An antibody Fv against the CS domain of nudC

The starting design was an antibody Fv whose heavy-chain loops rested across the strands and a short acidic helix of its target, the CS domain of nuclear migration protein nudC from Drosophila melanogaster. Every structure and change in binding I describe was computed, not measured.

The target: CTLENYTWTQTLEEVELKIPFNLTFGLRARDLVISIGKKSLKVGIKGQTPIIDGELCGEVKTEESVWVLQDSKTVMITLDKINKMNWWSRLV

The starting design: VH: QVQLVQSGAEVKKPGASVKVSCKAFGYTFTSKFVHWVRQAPGQGLEWVGWIRKNNGLTNYAQKFQGRVTMTRDTSISTAYMELSRLRSDDTAVYYCARRKDGHYPLDIWGQGTMVTVSS VL: DIQMTQSPSSVSASVGDRVTIACRASESIKNKLNWYQQRPGKAPQLLIYAASTLQSGVPSRFSGSGSGTDFTLTINSLQPEDFATYYCQQYKNSIWTFGGGTKLEIK

Modelled complex:
């Protein structure tokens, strides 16, 4: 099962990611590997190649950033930009 | 000084809904989360969930999933918690609280709103 | 969910005493533990965060220690205003949980 399609949007203050997993069964949070670092992001399913694993375009406040799993299939991530005067040209 | 002021006490019948408000006063604050915690009479604290004010994202404790809805109105600095299909064991004081800036603990709490559910 | 077990559920002590309250997590939470004080009829107040860091304005007679699964709140030289209920709370994962509370009563 390939989980490479995601969308992201931004404001000056934040980046929002929507990462749907097209699986025949529901996901649990413990099935996921999600790591939000100051300038890094890793997203994937345990035991599989991450769908996102790289250096962010800018730095984020990790304690104000968050991810949630919605409906056992969609990961929503909010990244709180440190530089709130810079539009990101890329996610990673 | 930041202050959270909650709406007044409510008396409801089983099956009804209640919506509690939590308005922030004081200087502009950087914490983006409002948490809700309840306490039944004579009992301990129970986490209900949080809402992220900036984008409206929510996360709820499993026992409240499907019955609780948290919203906010950023134009008046107010968060809301609505609990539906009330039962007698939902009788509790409901607190809103914010996270300490740059940290996770809840450093500012509202005064609490008593919700009584009785037939 | 990570279960938080506090002991004792209540303790009686005198002004000037040293009191220790324990909190145990059902799995490792590293240092992601907060302590709150709740006086009767009042909202909880933050005492200690990240297991051992005192919140601004909290008297130095309060201290926190521990990591992993076992945590301790210690109050040295109890004062009359310290008679309250104390809660630990973990934030290791997306679902937060509180301990059951420890009521500290005057002897």
């Amino acid at each position: 099962c390939t989980l490479e399609n995601y969308t992201w949007t931004q404001t000056l203050e934040e980046v929002e990611l929507k990462i749907p997993f097209n699986l025949t069964f529901g996901l649990r949070a413990r099935d996921l590997v999600i790591s939000i670092g100051k300038k890094s992001l890793k997203v994937g399913i345990k035991g599989q190649t991450p769908i996102i694993d790289g250096e962010l375009c800018g730095e984020v406040k990790t304690e104000e950033s968050v991810w949630v799993l919605q409906d056992s299939k969609t990961v929503m991530i909010t990244l709180d930009k440190i530089n709130k005067m810079n539009w990101w040209s890329r996610l990673v | 000084q930041v202050q959270l002021v909650q709406s007044g006490a409510e008396v409801k019948k089983p099956g009804a809904s209640v919506k509690v408000s939590c308005k922030a006063f004081g200087y502009t604050f950087t914490s983006k989360f409002v948490h809700w915690v309840r306490q039944a009479p004579g009992q301990g604290l129970e986490w209900v969930g949080w809402i992220r004010k900036n984008n409206g994202l929510t996360n709820y404790a499993q026992k409240f999933q499907g019955r609780v809805t948290m919203t906010r109105d950023t134009s008046i600095s107010t968060a809301y918690m609505e609990l539906s299909r009330l039962r007698s064991d939902d009788t509790a004081v409901y607190y809103c609280a914010r996270r300490k800036d740059g940290h996770y603990p809840l450093d500012i709490w509202g005064q609490g709103t008593m919700v009584t559910v009785s037939s | 969910d990570i279960q938080m077990t506090q002991s004792p559920s209540s303790v009686s002590a005198s002004v000037g005493d040293r009191v220790t309250i324990a909190c145990r997590a059902s799995e490792s939470i590293k240092n992601k533990l907060n302590w709150y004080q709740q006086r009767p009829g009042k909202a909880p107040q933050l005492l200690i965060y990240a297991a051992s860091t005192l919140q601004s304005g909290v008297p130095s007679r309060f201290s926190g220690s521990g990591s992993g699964t076992d945590f301790t709140l210690t109050i040295n030289s109890l004062q009359p205003e310290d008679f309250a209920t104390y809660y630990c709370q973990q934030y290791k994962n997306s679902i937060w949980t509180f301990g059951g509370g420890t009521k500290l009563e005057i002897k």

HC and LC mark the binder's heavy and light chains, each numbered sequentially. HC R52 made a salt bridge to target E14, hydrogen-bonded to the backbone of target E64 and lay against target T78. HC N55 hydrogen-bonded to target E16 and T78. HC F33, W50, L57 and N59 together covered target V66 and V68, while HC Y104 leaned on target E63. This was the first baseline, the best design so far.

With HC F33L and LC K30S, binding was likely to be better, and both were kept. The smaller leucine still covered target V66, and HC R99 and the HC K32 backbone gained polar contacts with the acidic helix. Perhaps leucine let the loops settle closer, though I could not separate it from the LC replacement, which lay off the interface.

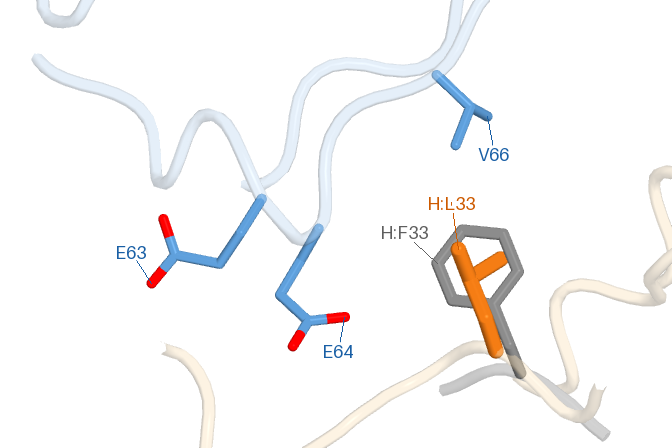
HC F33L near target E63, E64 and V66, with the old side chain gray, the new one orange and target residues blue. The close-ups each come from a single predicted structure, whose polar contacts are dashed; a bond that most other predictions lack is treated as absent in the text.

Next came HC R52L/N54K/N55R/H103Y, and modelled binding dropped sharply. The complex could not be placed reliably, so the new contacts were unknown. Leucine, however, could not supply the salt bridges that HC R52 now made to target E14 and D80.

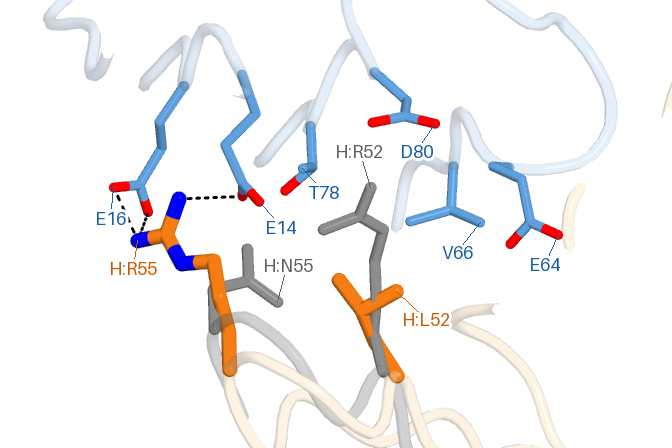
HC R52L/N55R with target E14, E16, E64, V66, T78 and D80.

My expectation from the prediction was that HC N54S/N55H/L57F/T58I greatly weakened binding. Again no dependable pose emerged. The asparagines had hydrogen-bonded to target E14, E16 and T78, and the leucine had rested on target V68, so bulky rings may have disturbed a close fit.

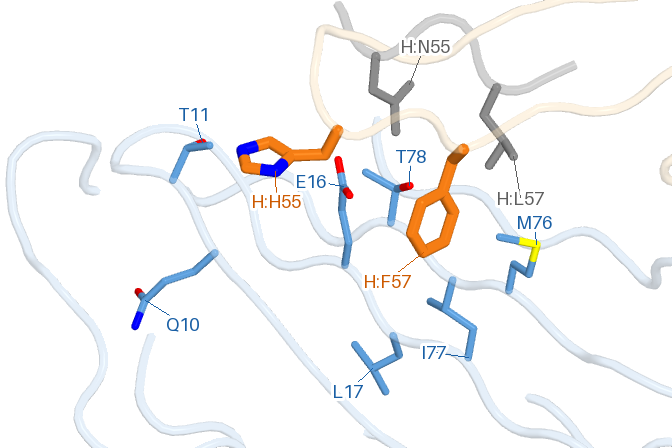
HC N55H/L57F with target residues including E16, M76 and T78.

With HC R99P and LC T53S/K92Y/S94Q, binding was likely to be comparable, and the baseline stayed. Proline gave up the arginine's hold on target E63 and E64, but the neighbouring HC backbone picked up hydrogen bonds there, and LC Q94 reached target V66 and W67. Gains and losses may have cancelled.

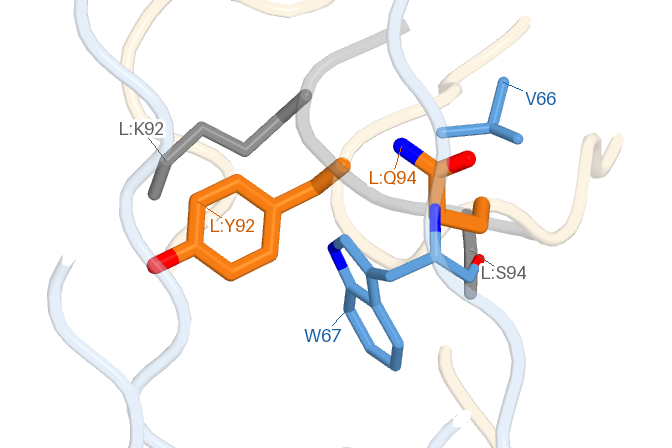
LC K92Y/S94Q with target V66 and W67.

HC T30I/H103T was tried, and predicted binding rose, making this the baseline. The old side chains had only grazed the acidic helix, and the new ones made no lasting contact. The benefit may have been indirect: HC S31 gained a hydrogen bond to target E64 and HC D101 a salt bridge to target K61, although HC R99 lost its bridge to target E64.

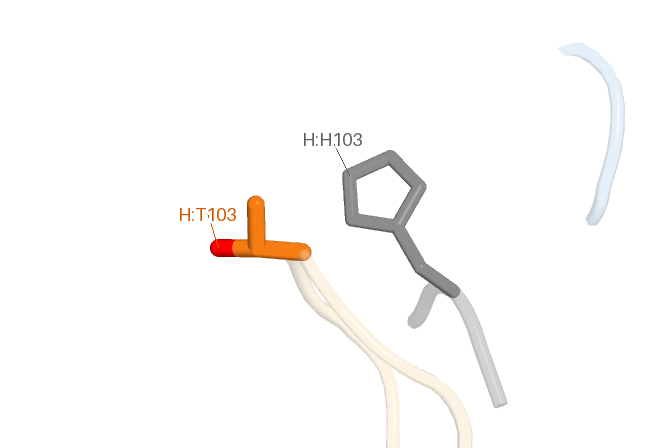
HC H103T, with the old binder laid onto the new pose and no target residue close enough to draw.

My guess from the modelling was that HC I30L/D101E/Y104R with LC T53S probably weakened binding. The glutamate kept the bridge to target K61 but sat near the like charge of target D80, and HC N54 lost its hydrogen bonds to target E13 and E14. The other replaced positions stayed off the target.

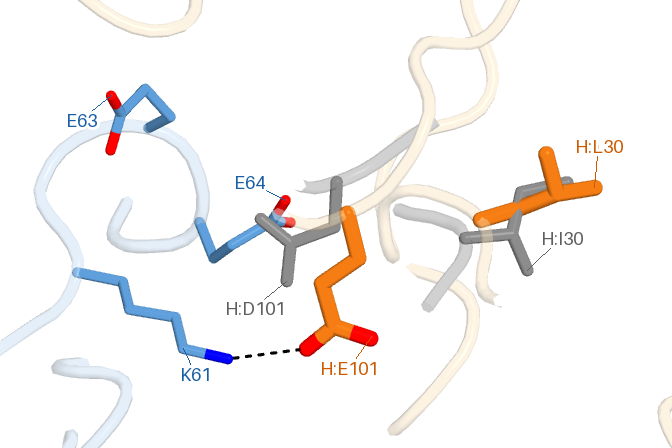
HC I30L/D101E with target K61, E63 and E64.

With just HC D101E/Y104R, binding was likely to be far poorer. The bridge to target K61 survived, and HC R104 added one to target E63. Yet HC S31 and K32 lost their hydrogen bonds to target E64, and HC L33 left target V66. An attractive new charge pair seemingly came at the expense of the first heavy-chain loop.

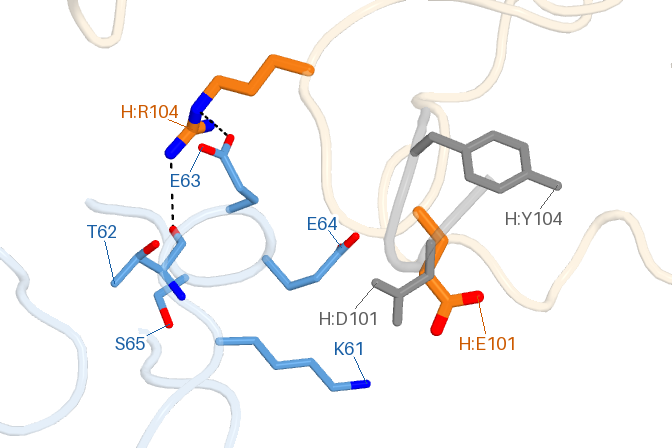
HC D101E/Y104R with target K61 through S65.

HC D101E/Y104R/D107A was tried with LC I95P, and modelled binding probably dropped. Among these positions only HC 101 engaged the target, still pairing with its K61. HC R99 regained its bridge to target E64, while HC K32 came near the like charge of target K61. These mixed changes gave no clear explanation.

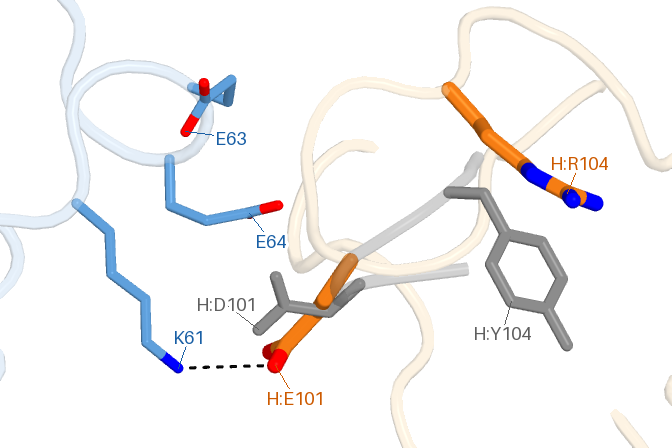
HC D101E/Y104R with target K61, E63 and E64.

My reading of the prediction was that HC K32R/R52H severely weakened binding. No trustworthy pose was found. Both original residues had paired with target D80 and hydrogen-bonded to target E64. Histidine, shorter than arginine and mostly neutral, was presumably a poor substitute among these acids.

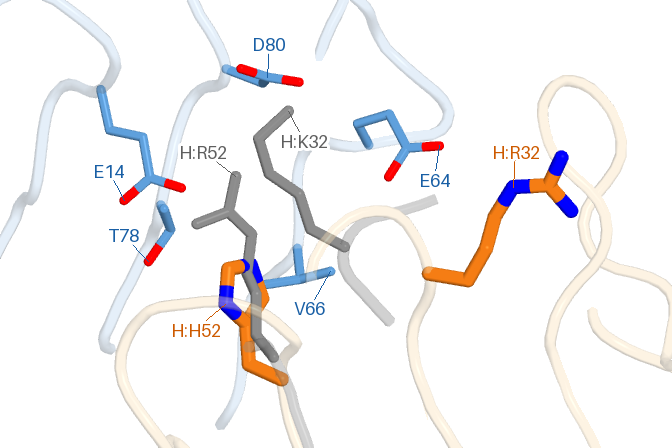
HC K32R/R52H with target E14, E64, V66, T78 and D80.

With HC R52Y/Y104R/P105T and LC I95P, binding was likely to be poorer. Tyrosine hydrogen-bonded to target E14 and lay against target V66 and T78, but lacked the arginine's salt bridges. HC R104 reached target E63, while HC K32 lost its bridge to target D80. Extra packing apparently did not make up for lost charge pairing.

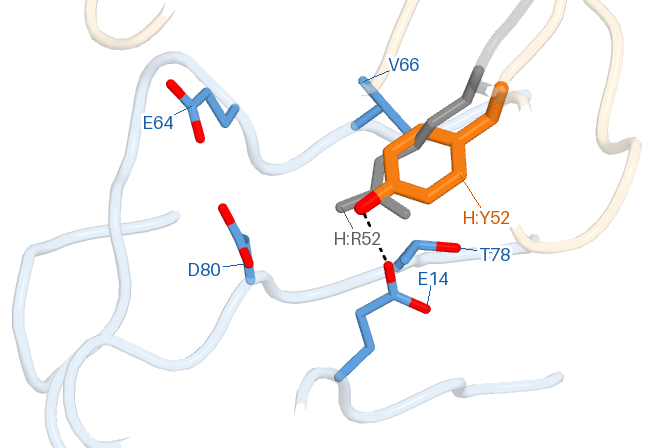
HC R52Y with target E14, E64, V66, T78 and D80.

Then came HC K53R/Y104R/D107A with LC T53S, and computed binding rose, so all were carried into the baseline. None of these positions held a stable target contact before or after, but HC R99 recovered its bridge to target E64. Removing the acid at HC 107 may have freed that arginine, since the bridge also returned in the earlier D107A design. HC Y104R was evidently tolerable here, which cast suspicion on its earlier partner HC D101E.

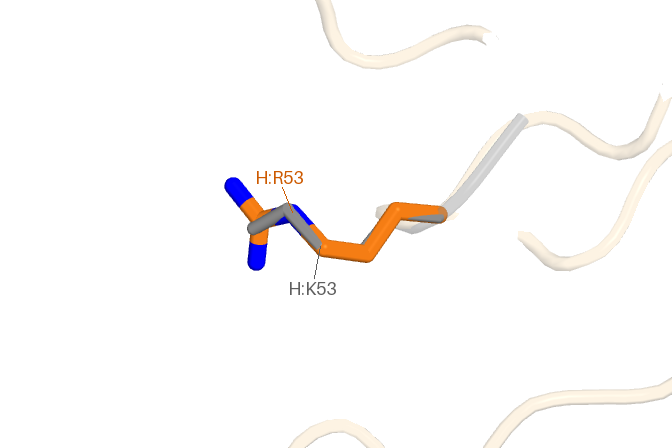
HC K53R, with no target residue near enough to draw.

I took from the modelling that HC R52H/N55Y greatly weakened binding. Histidine merely brushed the site the arginine had gripped, and tyrosine leaned on target E16 without the asparagine's hydrogen bonds. HC R99 also lost its polar contacts with the acidic helix, suggesting that the disruption spread.

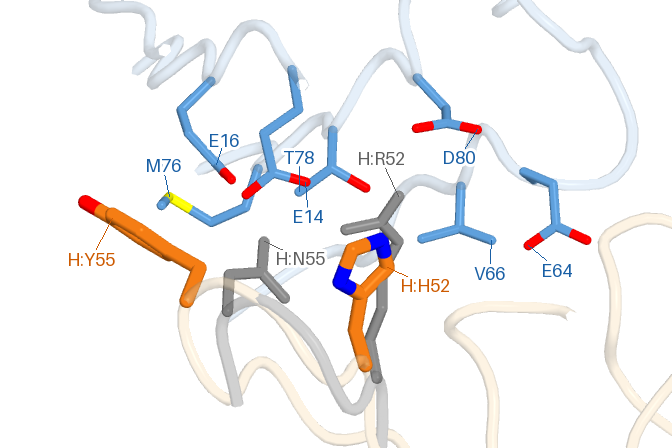
HC R52H/N55Y with target residues including E14, E16, T78 and D80.

With HC K32Y/N59L/D101W and LC S94I, binding was likely to be much poorer. The pose was too uncertain to read. Neutral aromatic rings had replaced the partners of target D80 and K61, a plausible cause, though no single replacement could be blamed.

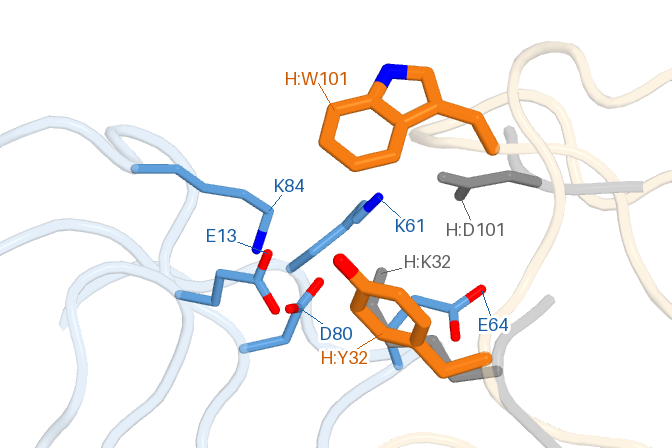
HC K32Y/D101W with target E13, K61, E64, D80 and K84.

HC S31K/R52H was tried, and predicted binding fell. Lysine lost the serine's hydrogen bond to target E64 and formed no salt bridge in return, despite its complementary charge. Histidine reduced the arginine's network to hydrogen bonding with target E14.

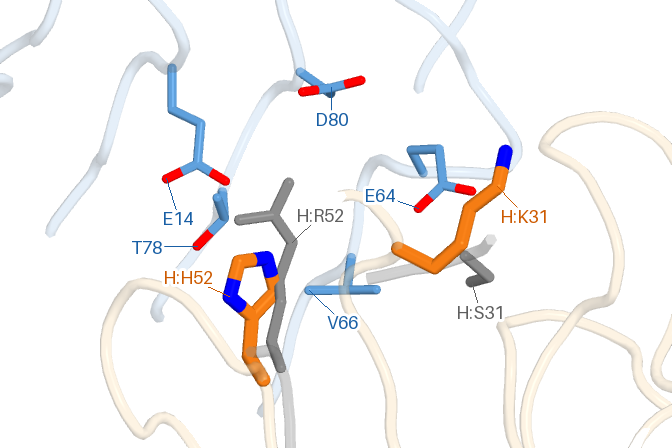
HC S31K/R52H with target E14, E64, V66, T78 and D80.

My expectation from the modelling was that HC R52T with LC N93M weakened binding a great deal. Threonine scarcely reached target V66 and made none of the arginine's polar contacts, while HC W50 came off target V68. The methionine settled against target W67, apparently too little to compensate.

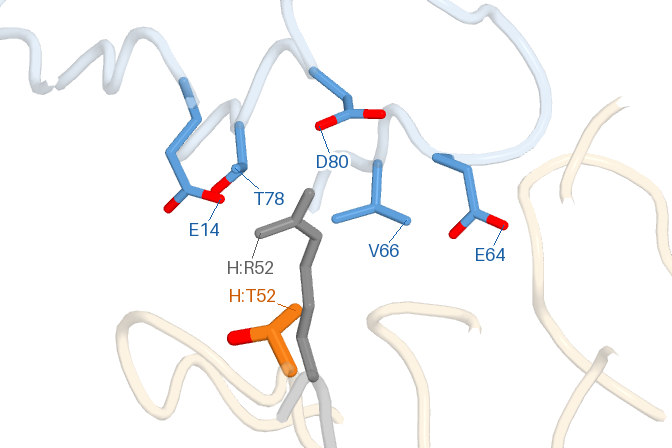
HC R52T with target E14, E64, V66, T78 and D80.

With HC N54K/T58F, binding was likely to be comparable, and the baseline stood. Lysine exchanged the asparagine's hydrogen bonds for a salt bridge to target E13, while HC 58 still only skimmed target V68. That bridge may have been offset as HC R52 lost its bonds to target E64 and D80, and HC N55 its bond to target E16.

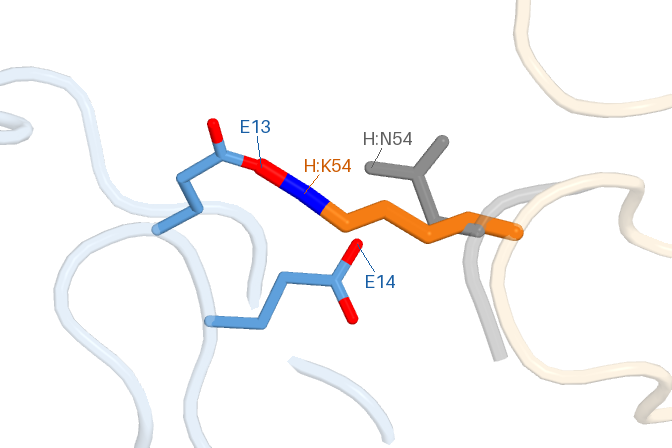
HC N54K with target E13 and E14.

The best design overall therefore carried HC T30I/F33L/K53R/H103T/Y104R/D107A and LC K30S/T53S. It was predicted to bind far better than the start, with moderate confidence in its modelled interface.

Its sequence: VH: QVQLVQSGAEVKKPGASVKVSCKAFGYTFISKLVHWVRQAPGQGLEWVGWIRRNNGLTNYAQKFQGRVTMTRDTSISTAYMELSRLRSDDTAVYYCARRKDGTRPLAIWGQGTMVTVSS VL: DIQMTQSPSSVSASVGDRVTIACRASESISNKLNWYQQRPGKAPQLLIYAASSLQSGVPSRFSGSGSGTDFTLTINSLQPEDFATYYCQQYKNSIWTFGGGTKLEIK

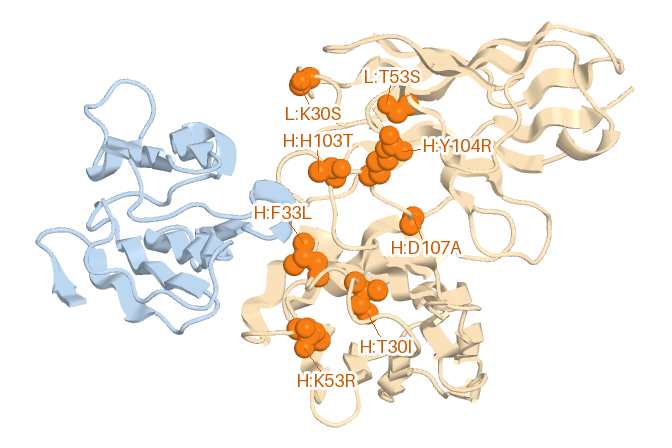
The whole final complex, with the target pale blue, the binder pale orange and side chains that differ from the start as orange spheres.

Above all, the predictions favored arginine at HC 52, long and charged enough to join target E14, D80 and the E64 backbone. Every design with leucine, histidine, tyrosine or threonine there fared worse, though each carried other replacements too. Around it they favored asparagine at HC 55 for target E16 and T78, and a hydrophobic cover of HC L33, W50 and L57 over target V66 and V68. The preferred polar partners were HC S31 for target E64, HC K32 for target D80, HC R99 for the acidic helix and the short acid HC D101 for target K61.

They argued against designs with aromatic rings at HC 32 or 55, or a larger side chain at HC 101. The predicted gains came with a smaller hydrophobic residue at HC 33 and with replacements outside the direct contacts, which seemed to help existing side chains reach the target while leaving the network around HC R52 intact.